# Editing a nanobody against a MazF family regulator

The target is a MazF family transcriptional regulator from Nitrospirota: MTSYDRGDVVLATLPFSGLTGIKQRPAVVVSAPHPSVDLLLLPPTSKLEHLQLGEFALADWKAAGLLFPSAIKRGLFTLDSARINRRFGRLTTADQEGLNRALRLWLGL

The starting nanobody, numbered sequentially rather than by an antibody scheme: QVQLQESGGGLVQPGGSLRLSCAASGTTFRDDVLGWYRQAPGKERELVASIDDDGSTYYAESVEGRFTISRDNVKNTLYLQMNSLKPEDTAMYYCRDYVTNSWGQGTQVTVSS

Here is the predicted structure of the unmutated complex.
Amino acid sequence: MTSYDRGDVVLATLPFSGLTGIKQRPAVVVSAPHPSVDLLLLPPTSKLEHLQLGEFALADWKAAGLLFPSAIKRGLFTLDSARINRRFGRLTTADQEGLNRALRLWLGL
Amino acid sequence: QVQLQESGGGLVQPGGSLRLSCAASGTTFRDDVLGWYRQAPGKERELVASIDDDGSTYYAESVEGRFTISRDNVKNTLYLQMNSLKPEDTAMYYCRDYVTNSWGQGTQVTVSS
């Protein structure tokens, strides 16, 4: 079984409205490795306008393995690790620090 | 087995146009994020353009306004329309299906003055 680390960028099967209701989308792993099969994820978005408190554009989306300029928006969710297609990248250290700041803000830590 | 095959490259004069095609077999492009990359001699492979499943696009600065990425889901084919070609566009061009992590073999584009 493949282990996923915090900061990994994965391709995951996520809920989606408007089409078939299932889509493969990038997501950032925000949970530490755990014996449970569930992961905590944040999906990046290519919609960079109107970022709210804590949301930020990735400084280096190409180094993370993404194909579009991307932002982290507030939208934490859980997903069974079986819905992960593959890991295809990892946030840079600087962008992981941005993610950490956002999570602290959103979670009141 | 997923196979991607590029075509449409060739020799063209500066200011000319070419249309690249990438046909897929063993998979469908319909819901996939797709991209065109290029590699010039002595350089790293670089992302030129990408398109997601809802039709949103990205273009590298060097090609924006001159190149257009599109797809035809009925024909299961990705396209790159390249206009106003310059000598610096000379490269091997590759298509990629991001979901299957598949690459084509490439098609050569040569822009000579």
């Amino acid at each position: 079984m493949t282990s996923y680390d915090r900061g990994d960028v994965v391709l995951a099967t996520l809920p989606f409205s408007g089409l078939t209701g299932i889509k493969q989308r990038p997501a950032v792993v925000v949970s530490a490795p755990h014996p449970s099969v569930d992961l905590l994820l944040l999906p990046p978005t290519s919609k960079l306008e109107h970022l709210q408190l804590g949301e930020f554009a990735l400084a280096d989306w190409k180094a993370a393995g993404l194909l579009f300029p991307s932002a982290i928006k507030r939208g934490l969710f859980t997903l069974d690790s079986a819905r992960i297609n593959r890991r295809f990248g990892r946030l840079t250290t600087a962008d992981q620090e941005g993610l950490n700041r956002a999570l602290r803000l959103w979670l009141g830590l | 087995q997923v196979q991607l095959q590029e075509s449409g490259g060739g020799l063209v004069q500066p200011g000319g146009s070419l249309r690249l095609s990438c046909a897929a077999s063993g998979t469908t492009f319909r819901d996939d994020v797709l991209g065109w990359y290029r590699q010039a001699p002595g350089k790293e492979r670089e992302l030129v353009a990408s398109i997601d499943d809802d039709g949103s696009t990205y273009y590298a600065e060097s090609v924006e306004g001159r190149f257009t990425i599109s797809r035809d889901n009925v024909k299961n084919t990705l396209y790159l329309q390249m206009n106003s070609l310059k000598p610096e566009d000379t490269a091997m061009y590759y298509c990629r299906d991001y979901v299957t992590n598949s690459w084509g073999q490439g098609t050569q584009v040569t822009v000579s003055s």

Every structure here is a computed model, and every binding outcome is a prediction drawn from those models, not a measurement.

## Candidate 1

Can D32->N be regarded as beneficial for engaging the target?

Prediction: No, it is inconsequential. This CDR1 residue makes no lasting contact with the target as either acid or amide, so its charge probably has little to act on. The starting design remains the running best.

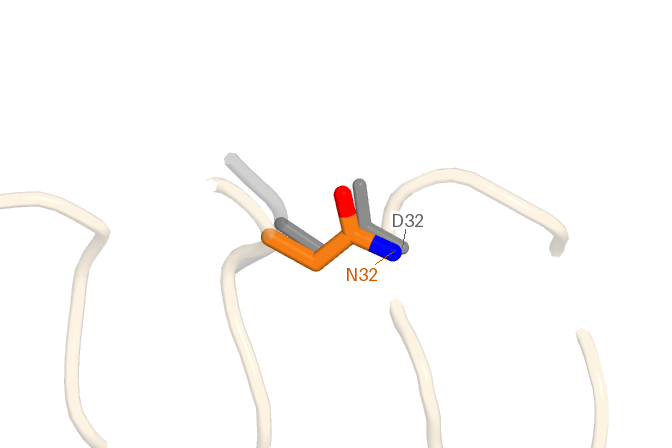
D32->N, with no target residue near enough to draw; close-ups show the old side chain in gray, the new in orange and target residues in blue. The close-ups each come from a single predicted structure, whose polar contacts are dashed; a bond that most other predictions lack is treated as absent in the text.

## Candidate 2

Does N101->S weaken or strengthen the binder's grip?

Prediction: It weakens it. Both side chains at this CDR3 position rest against the target's R86, but the binder's V33 loses touch with target F68. The shorter serine may support the loop less well, though the contacts do not show how. The edit is dropped.

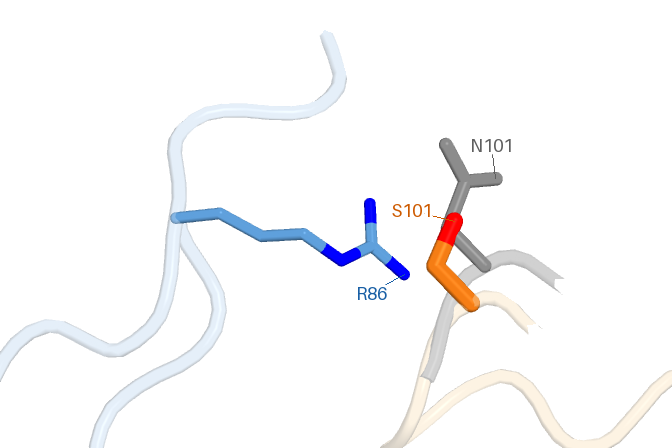
N101->S beside target R86.

## Candidate 3

Does V99->D do anything to binding at all?

Prediction: Yes, it strengthens it. Like the valine, the CDR3 aspartate only grazes target L11, Q24 and R86. The changes come elsewhere: binder Y98 reaches target P26, binder D52 meets target S46, and binder D53 trades salt bridges with target K23 and R25 for one with K47. Binder S50 loses target F68.

An acid may suit the neighbourhood of the positive R86, but no direct contact explains the gain. This candidate becomes the running best.

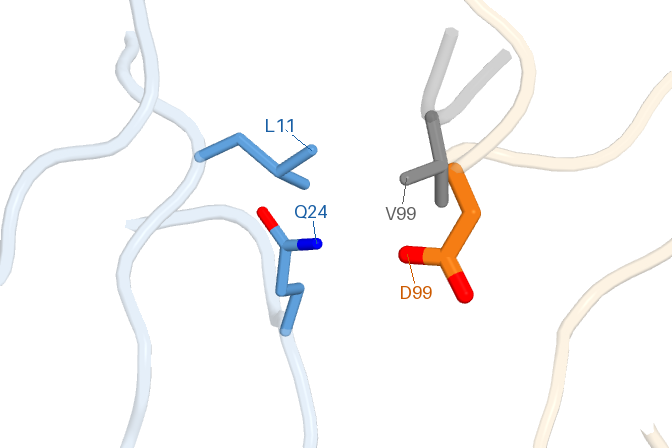
V99->D with target L11 and Q24.

## Candidate 4

Does D31->Y/S50->F make the binder stickier?

Prediction: No, far less sticky, and the model finds no reliable placement for it. In the running best, CDR1's D31 lies against target L19 and hydrogen-bonds through its backbone to K23, while CDR2's S50 hydrogen-bonds to the backbone of target L67. Either ring could crowd its site, and this pair alone cannot say which. Both edits are dropped.

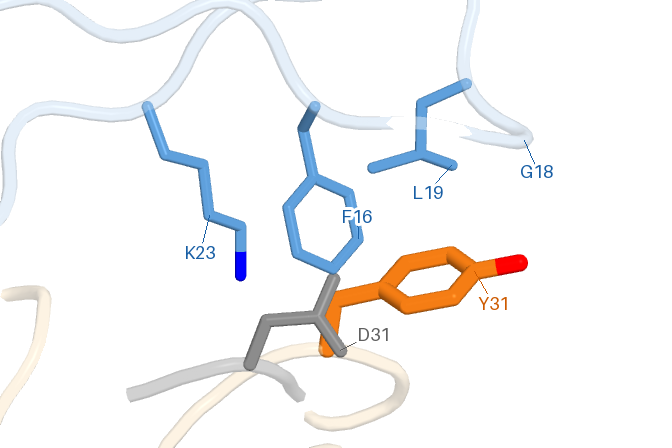
D31->Y among target F16, G18, L19 and K23.

## Candidate 5

Should we rate D54->W as positive, negative or null for affinity?

Prediction: Strongly negative, most likely. CDR2's D54 packs against K47 in a target loop and forms a salt bridge with it. Tryptophan removes the charge and adds bulk, either of which could explain why no convincing complex emerges. D54 stays.

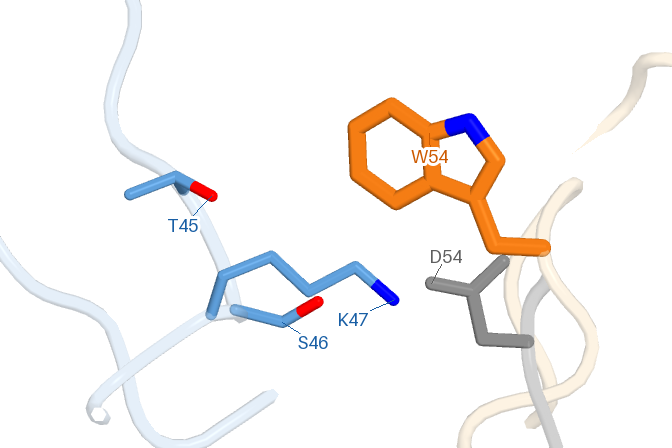
D54->W near target T45, S46 and K47.

## Candidate 6

Does D99->W make the association less stable?

Prediction: Yes, much less stable. Where aspartate only brushes the surface, tryptophan packs against target L11, Q24 and P26. Binder D53 regains target K23 and binder Y98 hydrogen-bonds to the backbone of target G65, while binder Y37 and D52 lose target L67 and S46, respectively.

More contact at one residue need not make a better interface. The large ring may wedge the binder out of position, and the loss of charge may also matter. D99 stays.

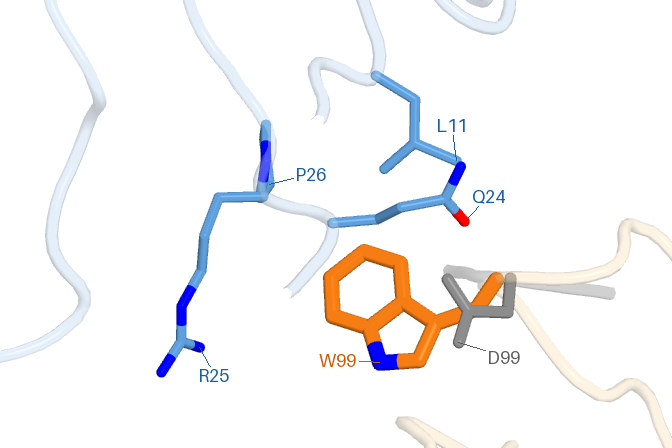
D99->W with target L11, Q24, R25 and P26.

## Candidate 7

Can V33->I/Y98->F be regarded as beneficial?

Prediction: Yes, it is beneficial. In CDR1, I33 keeps valine's contacts with target L67 and F68 and extends to P26. In CDR3, F98 gives up tyrosine's hydrogen bond to the target's L67 backbone and its packing with P26 and L66. It gains L11 and retains L67, F88 and a backbone hydrogen bond to R86.

Elsewhere, binder S50 settles against target L67 and F68 and binder D53 pairs with target K23, while binder Y37 and D52 lose target L67 and S46. More hydrocarbon plausibly suits this greasy patch, but neither edit can be credited alone. Both enter the running best.

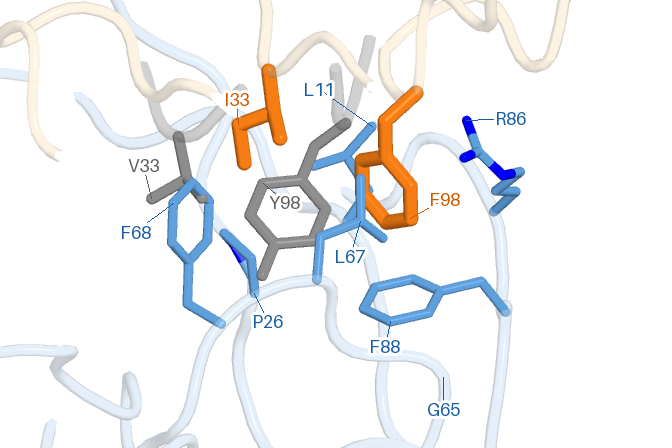
V33->I/Y98->F with target L11, P26, G65, L67, F68, R86 and F88.

## Candidate 8

Is the grip weaker or stronger after Y58->E?

Prediction: Far weaker, with no dependable binding arrangement. CDR2's Y58 lies against target W61, F68 and P69 and hydrogen-bonds to K62. Glutamate could in principle pair with that lysine, but it is probably a poor substitute for a ring among nonpolar neighbours. Y58 stays.

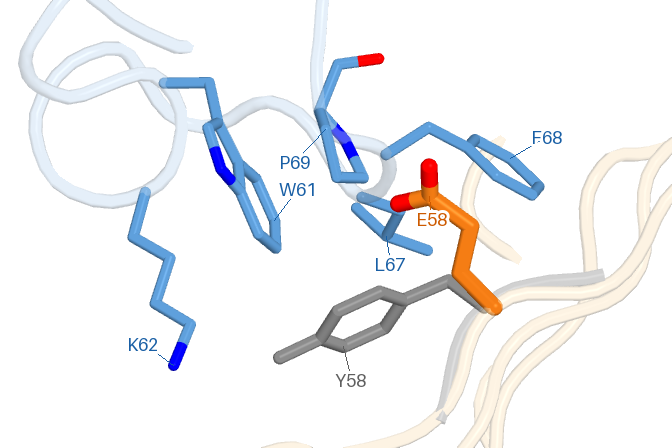
Y58->E overlaid on the earlier design's pose, with target W61, K62, L67, F68 and P69.

## Candidate 9

Does R96->V have any effect on binding?

Prediction: Yes, it weakens it greatly, and the model cannot place the binder with confidence. CDR3's R96 sits close to the target's R86, so removing it might seem to relieve repulsion. The contacts do not explain the result; perhaps arginine helps hold the binder's own loop in shape. R96 stays.

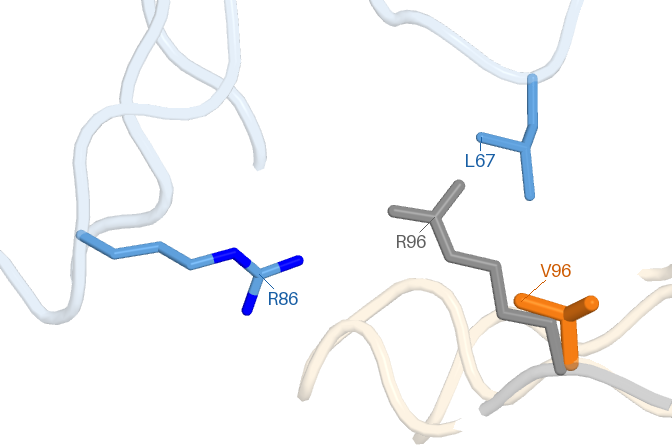
R96->V overlaid on the earlier design's pose, with target L67 and R86.

## Candidate 10

Is the binder stickier with S50->H/D52->S?

Prediction: No, much less sticky, with no trustworthy complex. In CDR2, S50 fits against target L67 and F68 while bonding to the L67 backbone, and D52 touches F68 and forms a salt bridge with target R25. Histidine may overfill the first site, and serine removes the charge from the second. Their effects cannot be separated here, and neither is kept.

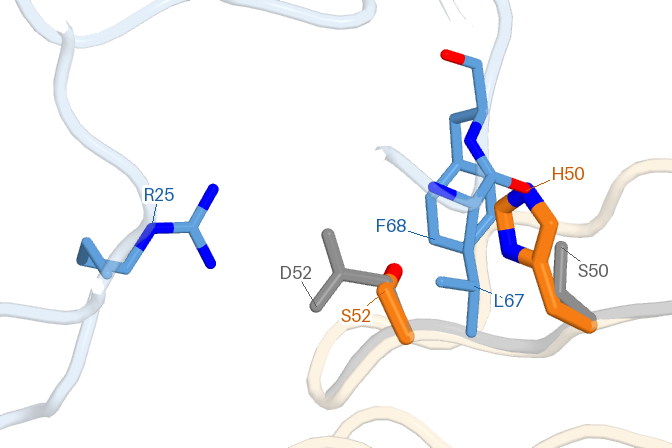
S50->H/D52->S overlaid on the earlier design's pose, with target R25, L67 and F68.

## Candidate 11

Is D53->Y positive, negative or null for affinity?

Prediction: Positive, most likely. This CDR2 position exchanges a salt bridge with target K23 for packing against both K23 and R25. An aromatic ring can lie along the long stems of lysine and arginine. Meanwhile binder D31 takes up a salt bridge with K23, so the design seems to gain packing while keeping that lysine paired. This is the new running best.

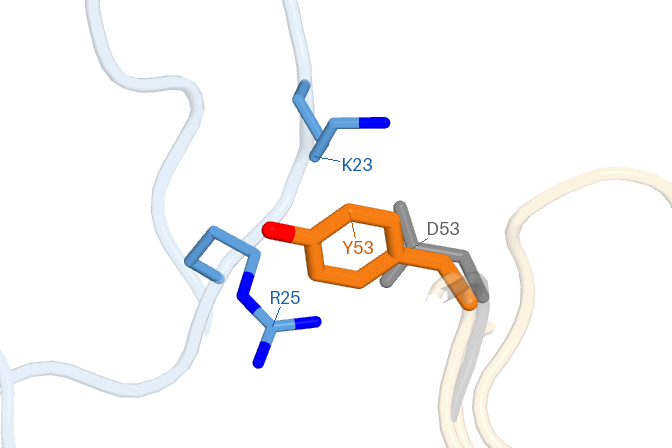
D53->Y with target K23 and R25.

## Candidate 12

Does T57->V destabilize the association?

Prediction: No, stability is about the same. Threonine and valine are similar in shape, and at this CDR2 position each only skims target F68. The hydroxyl apparently matters little, and the running best is unchanged.

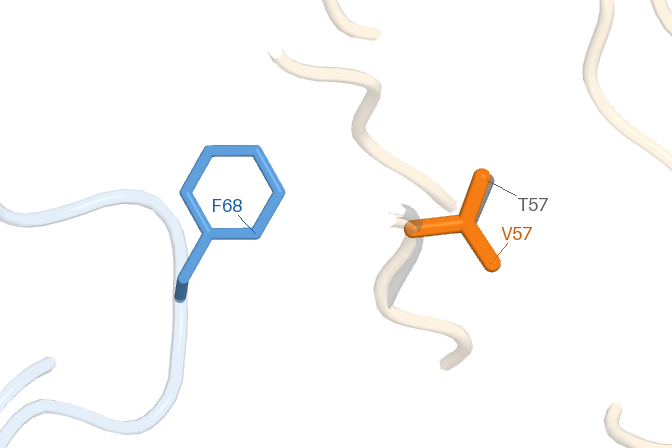
T57->V near target F68.

## Candidate 13

Does S56->D benefit engagement of the target?

Prediction: No, it is detrimental. CDR2's S56 has only glancing contact with target S46, K47 and F68. Aspartate forms a salt bridge with K47, but binder D52 loses its bridge to target R25 and binder Y53 comes away from target K23. The new pairing may draw the loop off more valuable partners. S56 stays.

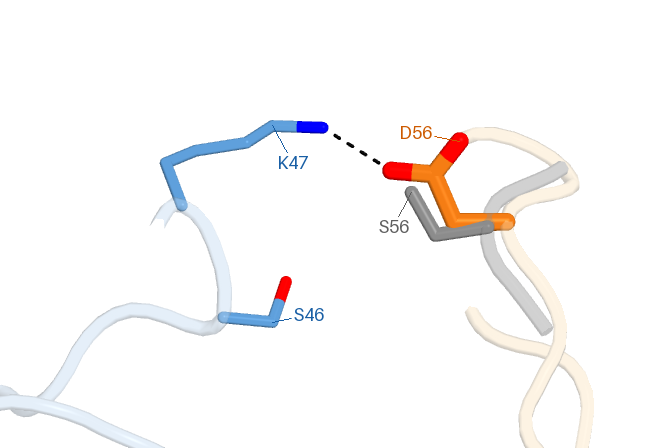
S56->D with target S46 and K47.

## Candidate 14

Does S50->F, on its own, loosen or tighten the grip?

Prediction: It loosens it severely, leaving no credible placement. Phenylalanine might look suited to target L67 and F68, but serine already sits against them and bonds to the L67 backbone. Together with the earlier pairs that put a ring here, this suggests a space too tight for bulk. S50 stays.

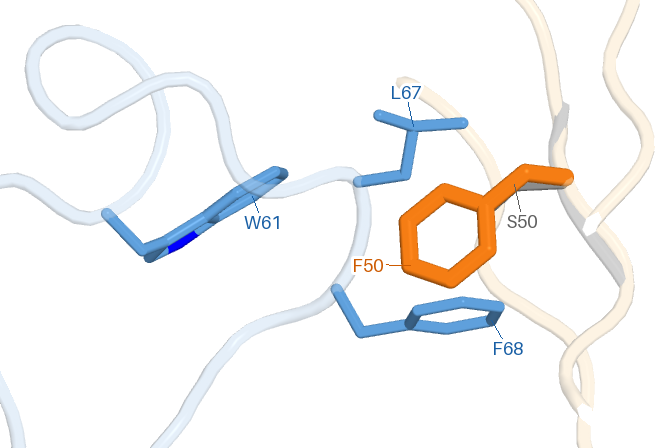
S50->F overlaid on the earlier design's pose, with target W61, L67 and F68.

## Candidate 15

Does D52->N do anything to binding?

Prediction: Yes, it weakens it. Asparagine preserves the packing against target F68 but loses the salt bridge with R25. Binder Y53 picks up a hydrogen bond to that arginine, apparently without making up the difference. Since the shape hardly changes, the charge is probably what counts. D52 stays.

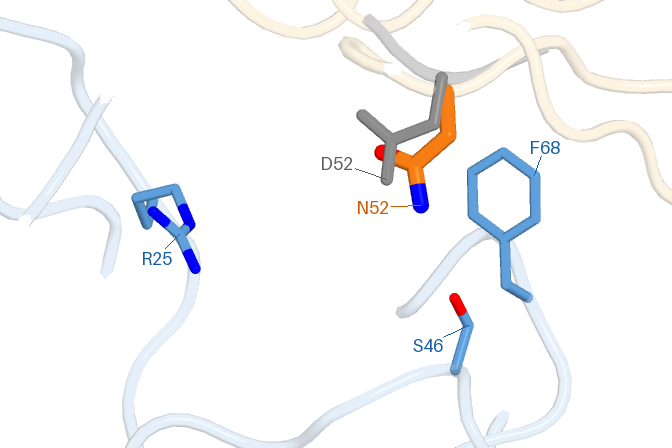
D52->N with target R25, S46 and F68.

## Candidate 16

Does S56->M/R96->K make the binder stickier?

Prediction: No, far less sticky. M56 packs against target S46, which serine only brushes, and K96 leaves the vicinity of target R86 without finding a stable partner. Binder I33 loses target L67 and binder D52 loses its bridge to target R25, although binder Y53 hydrogen-bonds to that arginine.

Given the valine result, position 96 may need arginine specifically, but methionine could equally be responsible. Both edits are dropped.

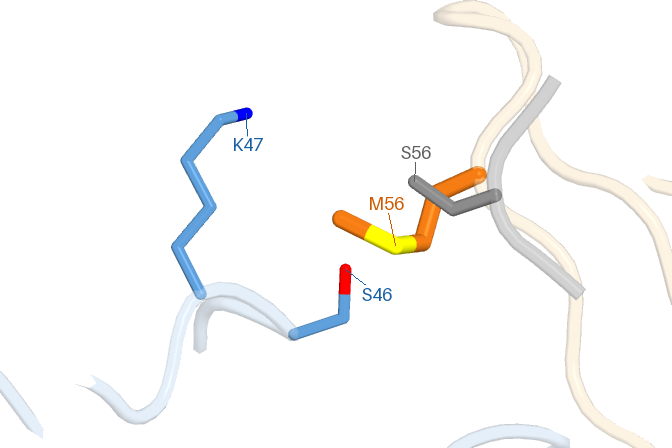
S56->M with target S46 and K47.

## Candidate 17

How does D52->M rate for affinity: positive, negative or null?

Prediction: Strongly negative, most likely. Methionine keeps target F68 and adds S46, but the salt bridge with R25 disappears, as does binder Y58's hydrogen bond to target K62. As with asparagine, the missing charge is a likely cause, and the longer chain may add to the damage. D52 stays.

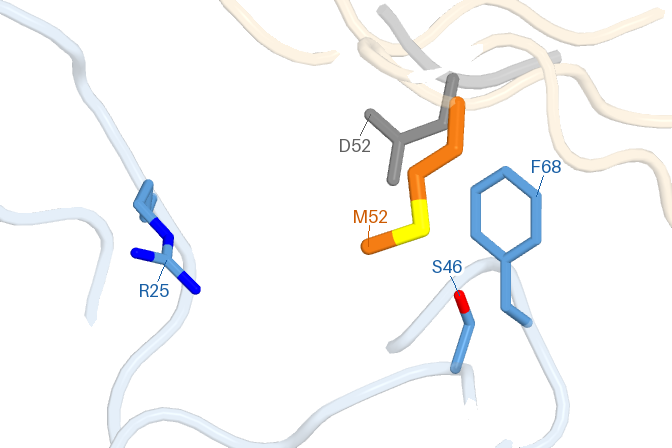
D52->M with target R25, S46 and F68.

## What this target wants from a binder

The overall best is candidate 11, carrying V33->I/D53->Y/Y98->F/V99->D. It has a confidently modelled interface and is predicted to bind far better than the starting design.

Its sequence is: QVQLQESGGGLVQPGGSLRLSCAASGTTFRDDILGWYRQAPGKERELVASIDYDGSTYYAESVEGRFTISRDNVKNTLYLQMNSLKPEDTAMYYCRDFDTNSWGQGTQVTVSS

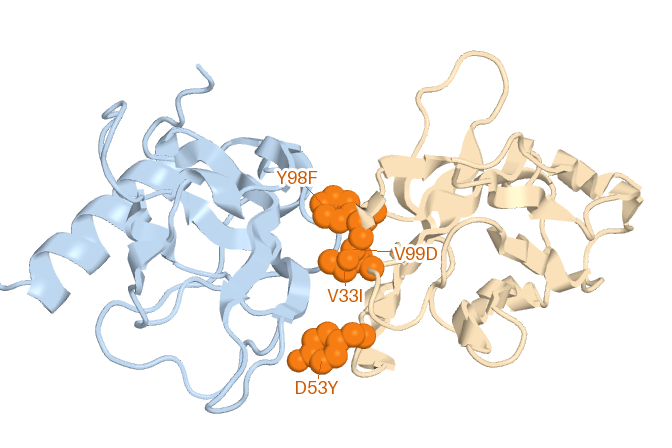
The whole final complex, with the target in pale blue, the binder in pale orange and side chains that differ from the start as orange spheres.

The predictions favor nonpolar cover for the target's L67 and F68 and the neighbouring P26, W61, P69 and F88. Binder I33, framework L47, Y58 and F98 supply it, with I33 and F98 tested only together. Among them, position 50 appears to need a small side chain that can hydrogen-bond to the target's L67 backbone.

Around that patch, the models favor acids facing the target's basic residues: binder D31 with K23, D52 with R25 and D54 with K47. Position 53 does better as a tyrosine lying against target K23 and R25. Beside target R86, the preferred CDR3 has backbone hydrogen bonds from F98 and D99, packing from N101, and R96 retained despite the like charge.

The predictions disfavor large rings at binder positions 50, 54 and 99, an acid at 56 or 58, serine at 101, and replacing D52 or R96. Positions 32 and 57 tolerate the conservative edits tried. A new contact seems worth having only when the rest of the interface can accommodate it.